# Side-chain replacements in a minibinder for a C40 family peptidase

The target was a C40 family peptidase from Flavobacteriaceae, possibly a single domain of the protein.

Target sequence: MELLAIANSYKDVPYKAGGTTRRGMDCSGLVYISFKKVGVQLPRSSSAMSVKGEKISLKKVQSGDLLFFDISRLEGGINHVGLVTSIDKGDIRFIHSTTSQGVIVSSMDETYWKEEFVIAKRIF

Starting binder sequence: QISKEEFIKMVEKAAEYLAKKGDKEYAVKLFDFIQSEEYKDYLRKNPLSPEERERLHRARFRAFKEIFRIIDEN

Predicted structure:
Amino acid sequence: MELLAIANSYKDVPYKAGGTTRRGMDCSGLVYISFKKVGVQLPRSSSAMSVKGEKISLKKVQSGDLLFFDISRLEGGINHVGLVTSIDKGDIRFIHSTTSQGVIVSSMDETYWKEEFVIAKRIF
Amino acid sequence: QISKEEFIKMVEKAAEYLAKKGDKEYAVKLFDFIQSEEYKDYLRKNPLSPEERERLHRARFRAFKEIFRIIDEN
């Protein structure tokens, strides 16, 4: 709830590798700073985050859950993370920082994200 | 120094091994390897064709499914 309000406030922040501020943030930077502001400390990288919390099936995903991806054009395995902001009739929507558009909301109904998805985690 | 075929097969066989055996130590090592600079450096020096990249991606994806099945144990 508060977590989602904080994360959504970063919409349109440009991408910056290593960033955690409104001047620029990367995918894990967005998640890292959003959780930090509600008193939860996560590891800084997507891959380190991916081993934390409880595994959640896509059918049981809720707002506040994290989605982890292995983007095929990138190297290094678990290389992207997003934060679920809403679920509408099974359409899972998540906020994440992208290299091309900065912080945007995307949908798991898009084939690109569905095919690259690896695991969902619940931190709470 | 292994070939691209051998490198891709190594990841495929690692995923297959974990599918058959819940070896947590191996799962953690494989997770760390795929994230490692050694892994990334190999691929920088040995660029993959689109077909090879897709094949490796499928192997990594399978590996991660098995890794998380074993590590999370739920």
């Amino acid at each position: 709830m508060e977590l989602l309000a904080i994360a959504n406030s970063y919409k349109d922040v440009p991408y910056k590798a290593g960033g955690t501020t409104r001047r620029g943030m990367d995918c894990s930077g967005l998640v890292y700073i959003s959780f930090k502001k509600v008193g939860v400390q996560l590891p800084r990288s997507s891959s380190a985050m991916s081993v934390k919390g409880e595994k959640i099936s896509l059918k049981k995903v809720q707002s506040g859950d994290l989605l982890f991806f292995d983007i095929s054009r990138l190297e290094g395995g678990i290389n992207h993370v997003g934060l679920v902001t809403s679920i509408d009739k099974g359409d899972i929507r998540f906020i994440h920082s992208t290299t091309s558009q900065g912080v945007i909301v995307s949908s798991m109904d898009e084939t690109y994200w569905k095919e690259e998805f690896v695991i969902a985690k619940r931190i709470f | 120094q292994i070939s691209k075929e051998e490198f891709i097969k190594m990841v495929e066989k690692a995923a297959e091994y974990l599918a058959k055996k819940g070896d947590k130590e191996y799962a953690v090592k494989l997770f760390d390897f795929i994230q490692s600079e050694e892994y990334k450096d190999y691929l920088r020096k040995n660029p993959l064709s689109p077909e090879e990249r897709e094949r490796l991606h499928r192997a990594r994806f399978r590996a991660f499914k098995e890794i998380f099945r074993i590590i999370d144990e739920n």

All structures and binding effects described here were predicted by computation, and none was measured experimentally.

## Trial 1: R53M/F61Y/R69E

R53M/F61Y/R69E ranked far below the starting design, which remained the reference, the design to be edited and compared against. Binder F61, in helix 4, had packed against target F117 and V118, while the two arginines only grazed target S72 and K55. The variant had no reliable binding pose. A tyrosine hydroxyl may have fitted poorly, but the loss of positive charge could also have mattered.

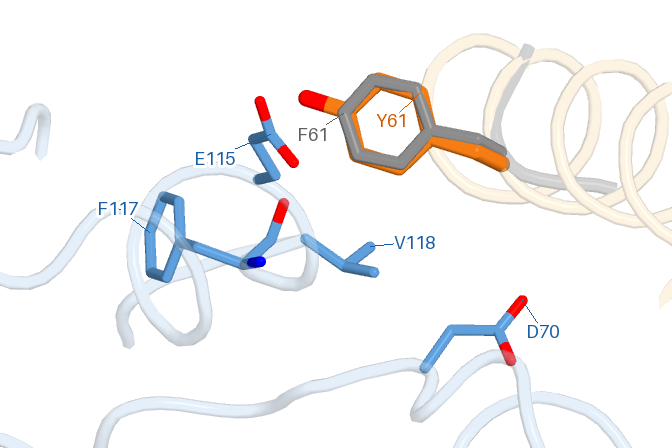
F61Y is overlaid on the reference pose near target D70, E115, F117 and V118, with the old side chain gray, the new one orange and target residues blue. The close-ups each come from a single predicted structure, whose polar contacts are dashed; the description keeps to bonds found in a majority of the models.

## Trial 2: R60E/F68I/D72E

The replacements R60E/F68I/D72E also ranked much lower, and could not be placed confidently on the target. In the reference, binder R60 formed a salt bridge with target D70, and binder D72 formed one with target K121. Binder F68 lay against target S50, I78, V118 and I119. Glutamate at position 60 would probably repel the target's aspartate, although shrinking F68 or lengthening D72 could have contributed.

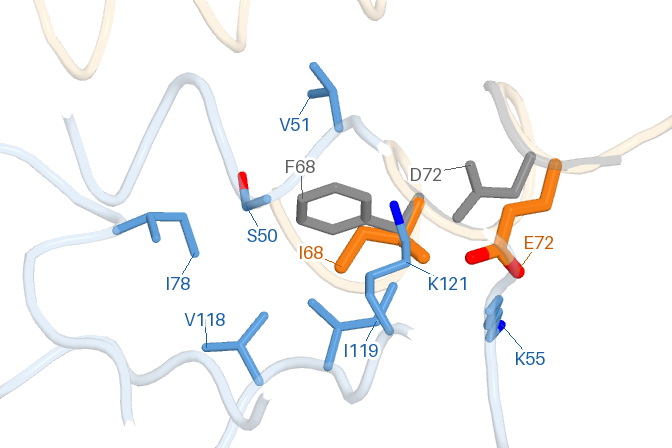
F68I and D72E are overlaid on the reference pose beside target S50, K55, I78, V118, I119 and K121.

## Trial 3: F31R/R53E/D72S

With F31R/R53E/D72S, the design ranked far lower. Binder F31, in helix 2, had rested on target S47 and V51, a surface with no acid to pair with arginine. D72S removed the charge facing target K121, and R53E reversed a charge at the interface edge. No dependable pose emerged, and the three effects could not be separated.

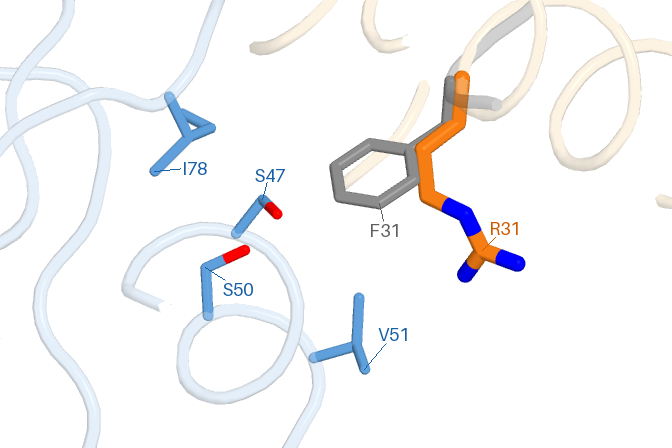
F31R is superimposed on the reference pose near target S47, S50, V51 and I78.

## Trial 4: I34L/F61V/F64N

I34L/F61V/F64N ranked lower than the reference. Binder F64 had spanned target D70, G77, I78 and V118; asparagine hydrogen-bonded to D70 but kept only the packing on V118. Binder V61 barely reached the target. New hydrogen bonds to the target's G76–G77 backbone, including one from the binder's L34 backbone, apparently did not make up for the lost aromatic packing.

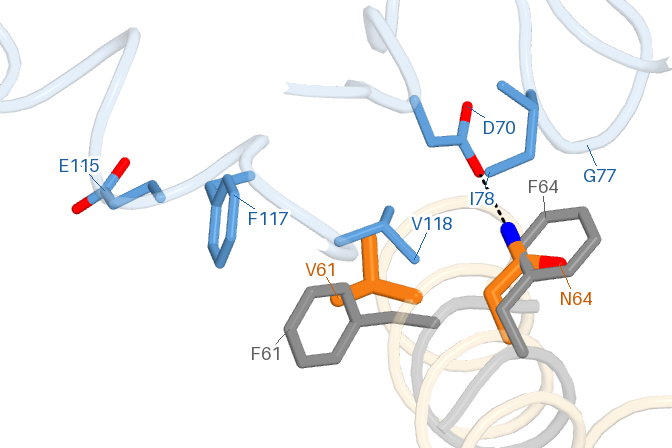
F64N and F61V are shown with target D70, G77, I78, E115, F117 and V118.

## Trial 5: Q35M/L43N/H57R

A much lower ranking followed Q35M/L43N/H57R, whose pose was uncertain. Binder Q35 and H57 had hydrogen-bonded to the backbone of target I78 and D70, respectively, and binder L43 had packed on target E75. Methionine cannot reproduce an amide's hydrogen bonding, and arginine reaches farther than histidine, so either might have disturbed these contacts.

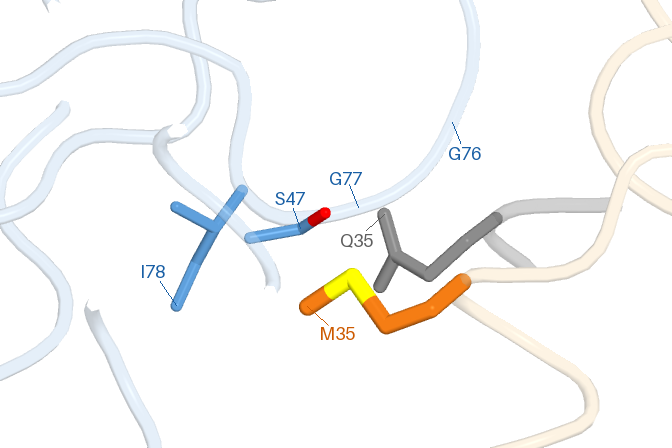
Q35M is shown beside target S47, G76, G77 and I78.

## Trial 6: K65R

K65R ranked about level with the reference and was not kept. The binder's lysine, in helix 4, only brushed target V118, and arginine made no persistent contact. Exchanging one positive side chain for another seemed to matter little at this peripheral position.

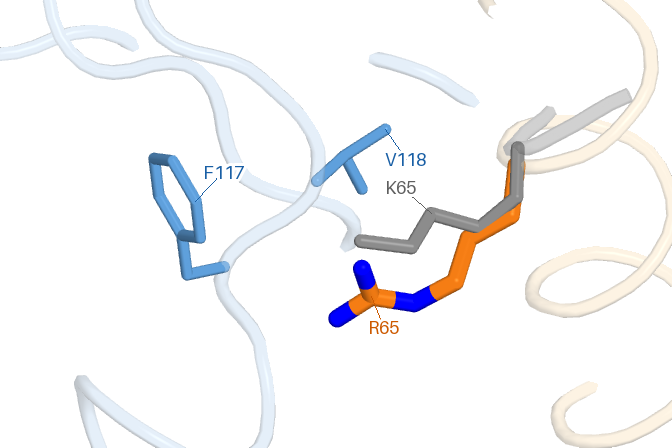
K65R is shown near target F117 and V118.

## Trial 7: H57N/R60T/F61M

The combination H57N/R60T/F61M ranked far lower. It altered neighboring residues of helix 4 that had engaged target D70, S72, F117 and V118, and left no trustworthy pose. Threonine, short and neutral, could not preserve the salt bridge to target D70. That was a plausible cause, though this trial did not isolate it.

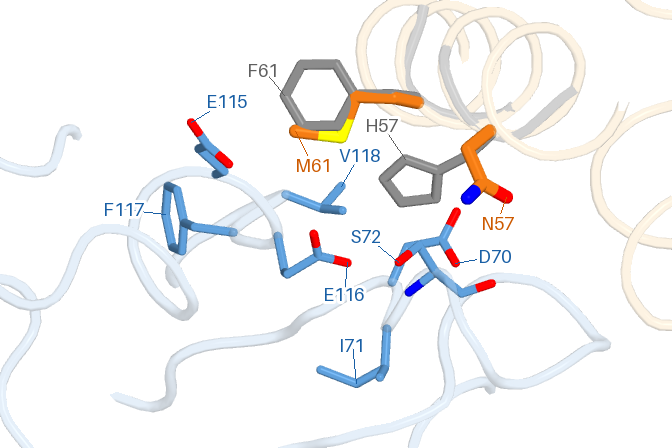
F61M and H57N are overlaid on the reference pose near target D70, S72, E116, F117 and V118.

## Trial 8: D72S

On its own, D72S ranked far below the reference, with no well-defined pose. The binder's aspartate had packed against target K55 and paired with target K121. Serine is polar but uncharged, so the result suggested that these lysines called for a negative partner. This replacement alone could have accounted for the outcome of trial 3.

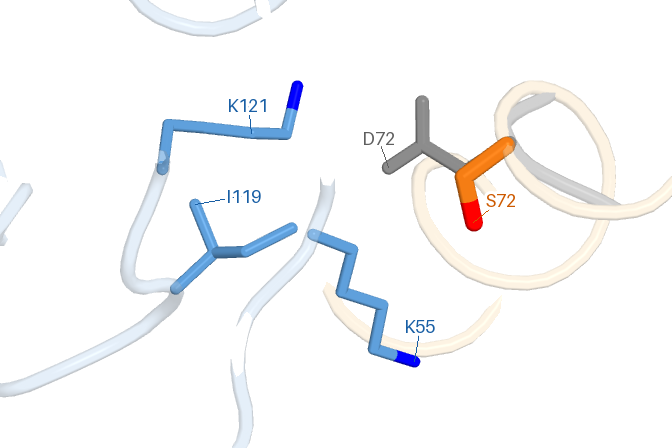
D72S is superimposed on the reference pose beside target K55, I119 and K121.

## Trial 9: Q35N

Q35N ranked higher and became the reference. Asparagine, one methylene shorter than glutamine, kept both the packing on target S47 and the hydrogen bond to the target's I78 backbone. Elsewhere, binder Y39 gained packing on target G76, and binder R60 hydrogen-bonded to that glycine's backbone. R60 also packed on target D70, while binder F64 ceased to. The shorter amide may have let the binder settle better against the glycine-containing loop.

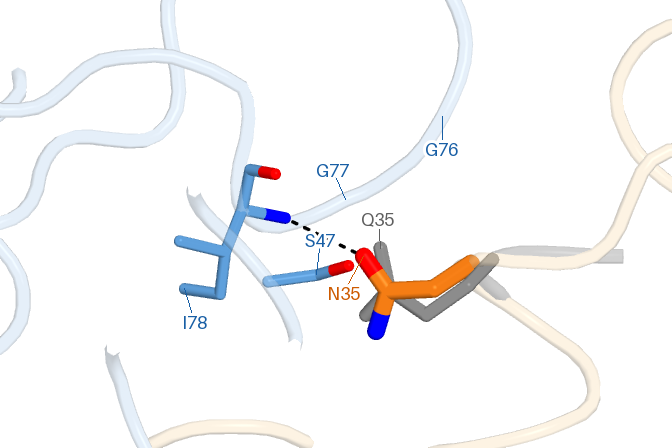
Q35N is shown with target S47, G76, G77 and I78.

## Trial 10: R60M

The single replacement R60M ranked much lower than the new reference. The binder's arginine had combined a salt bridge to target D70 with hydrogen bonds to the backbone of target L74 and G76. Methionine offered a long chain but neither charge nor hydrogen-bond donors, and no convincing pose was found. The guanidinium group therefore appeared central to predicted binding.

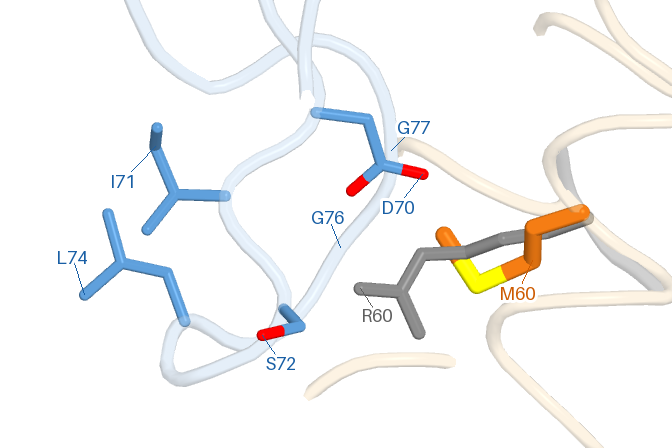
R60M is overlaid on the reference pose among target D70, S72, L74, G76 and G77.

## Trial 11: H57N/R60Y/F68M

H57N/R60Y/F68M likewise ranked far lower and lacked a reliable pose. Tyrosine could not supply the charge opposite target D70, consistent with the preceding trial. However, the binder also lost the histidine beside target S72 and the phenylalanine against target V118 and I119, so the damage may have been shared.

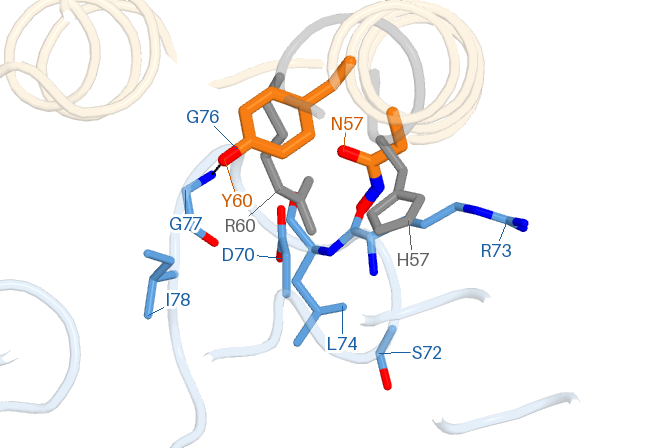
R60Y and H57N are shown near target D70, S72, L74, G76 and I78.

## Trial 12: K13E/K40R/F61K

The design carrying K13E/K40R/F61K ranked higher, and all three replacements were retained. Binder K61 traded packing on target E116, F117 and V118 for a hydrogen bond to the target's E115 backbone. Lysine may have suited this acidic neighborhood, although no salt bridge appeared. Binder R40 only grazed target G76, where lysine had packed, and position 13 stayed off the interface. Binder F64 regained packing on target D70, while binder R60 lost that packing and its bond to target L74. No single replacement could be credited.

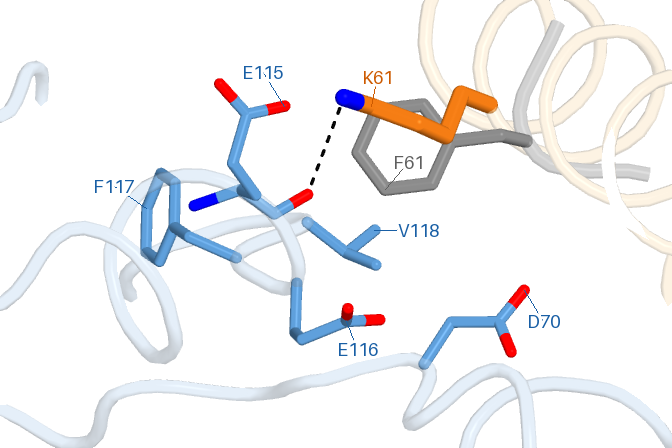
F61K is shown with target D70, E115, E116, F117 and V118.

## Trial 13: V11I/G22S/L43Q

V11I/G22S/L43Q ranked above the reference and took its place. Binder Q43, in helix 3, preserved leucine's packing on target E75 and added a hydrogen bond to the target's G76 backbone, which a hydrocarbon side chain cannot make. Binder R40 and R44 now packed on E75, and R44 took over the salt bridge to it from binder R53. Positions 11 and 22 made no steady target contact, but could have helped through the binder's fold.

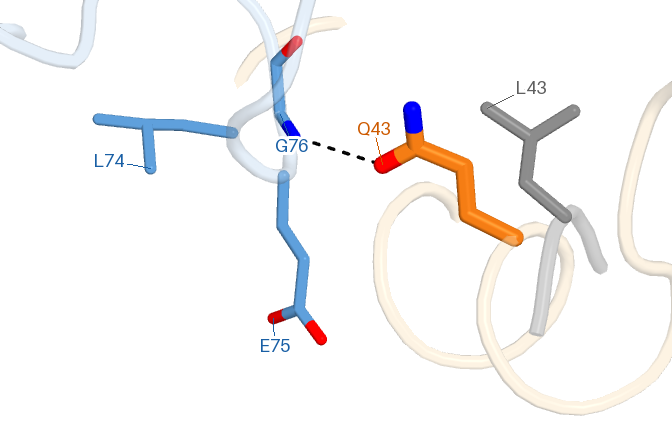
L43Q is shown beside target L74, E75 and G76.

## Trial 14: N35Q/Q43L/H57R

N35Q/Q43L/H57R, which included two reversions, ranked far lower. Binder Q35 still bonded to the target's I78 backbone, but binder L43 lost the hydrogen bond to target G76 and scarcely touched E75. Binder R57 packed on target S72 without histidine's hydrogen bonds to target D70 and E116. Binder Y39 and R40 also stopped packing on G76. Together, these losses probably loosened the hold on the target loop.

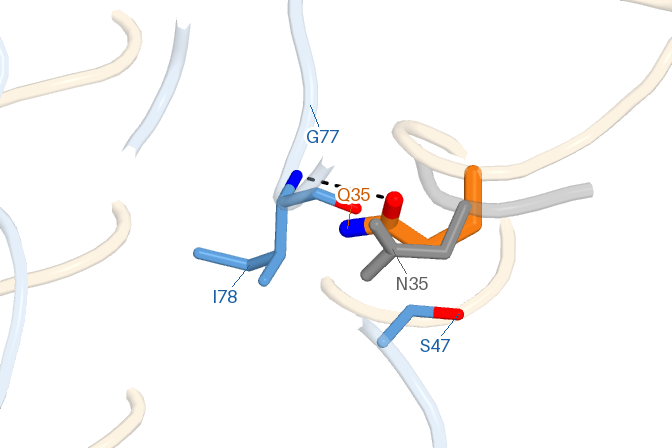
N35Q is shown with target S47, G77 and I78.

## Trial 15: N35W/Y39N/F68W

Introducing N35W/Y39N/F68W gave a much lower ranking and no credible pose. Tryptophan may have crowded the site where binder N35 met target S47 and I78, or where binder F68 met target V118 and I119. Y39N also removed the ring that had rested on target G76.

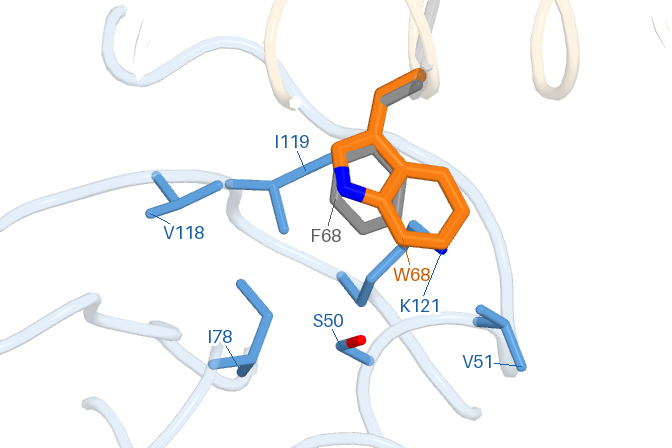
F68W is overlaid on the reference pose near target S50, V51, I78, V118, I119 and K121.

## Trial 16: F31M/Y39F/F68W

F31M/Y39F/F68W ranked far below the reference. Binder F39 still packed on target G76, but binder M31 lost contact with target S47, keeping V51. Binder W68 left target S50 and V118 and lay against V51, I119 and K121. The salt bridge from binder D72 to K121 disappeared, perhaps displaced by the larger ring, as did the bond from binder Q43 to G76. New hydrogen bonds to the target's G77 and I78 backbone evidently did not compensate.

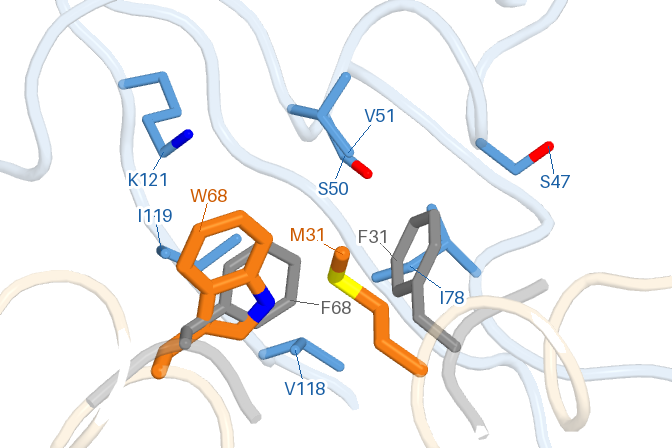
F68W and F31M are shown with target S47, S50, V51, V118, I119 and K121.

## The resulting design

The best design came from trial 13 and carried V11I/K13E/G22S/Q35N/K40R/L43Q/F61K. It ranked far higher than the start, with a confidently predicted interface.

Final binder sequence: QISKEEFIKMIEEAAEYLAKKSDKEYAVKLFDFINSEEYRDYQRKNPLSPEERERLHRARKRAFKEIFRIIDEN

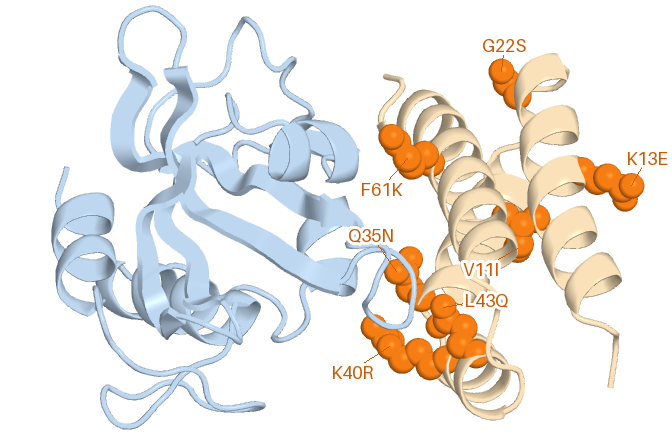
The whole final complex is shown with the target pale blue, the binder pale orange and side chains that differ from the start as orange spheres.

## What the predictions favor

The predictions most clearly favor two charged anchors: binder R60 against target D70, and binder D72 against target K121. Each was tested alone with a neutral replacement, at great cost.

Along the target's E75–I78 loop, they favor side chains that hydrogen-bond to the backbone. Asparagine outranked glutamine at binder position 35. Glutamine at 43, supported by Y39, R40 and R44, suited the same loop, and lysine at 61 reached the target's E115 backbone, though these preferences rest on combined changes.

With the same caution, the predictions favor keeping binder H57 beside target D70, S72 and E116, and phenylalanine at 31, 64 and 68 over the largely nonpolar surface formed by target V51, I78, V118 and I119. They argue against neutralizing either anchor, shrinking these rings, or placing tryptophan at 35 or 68.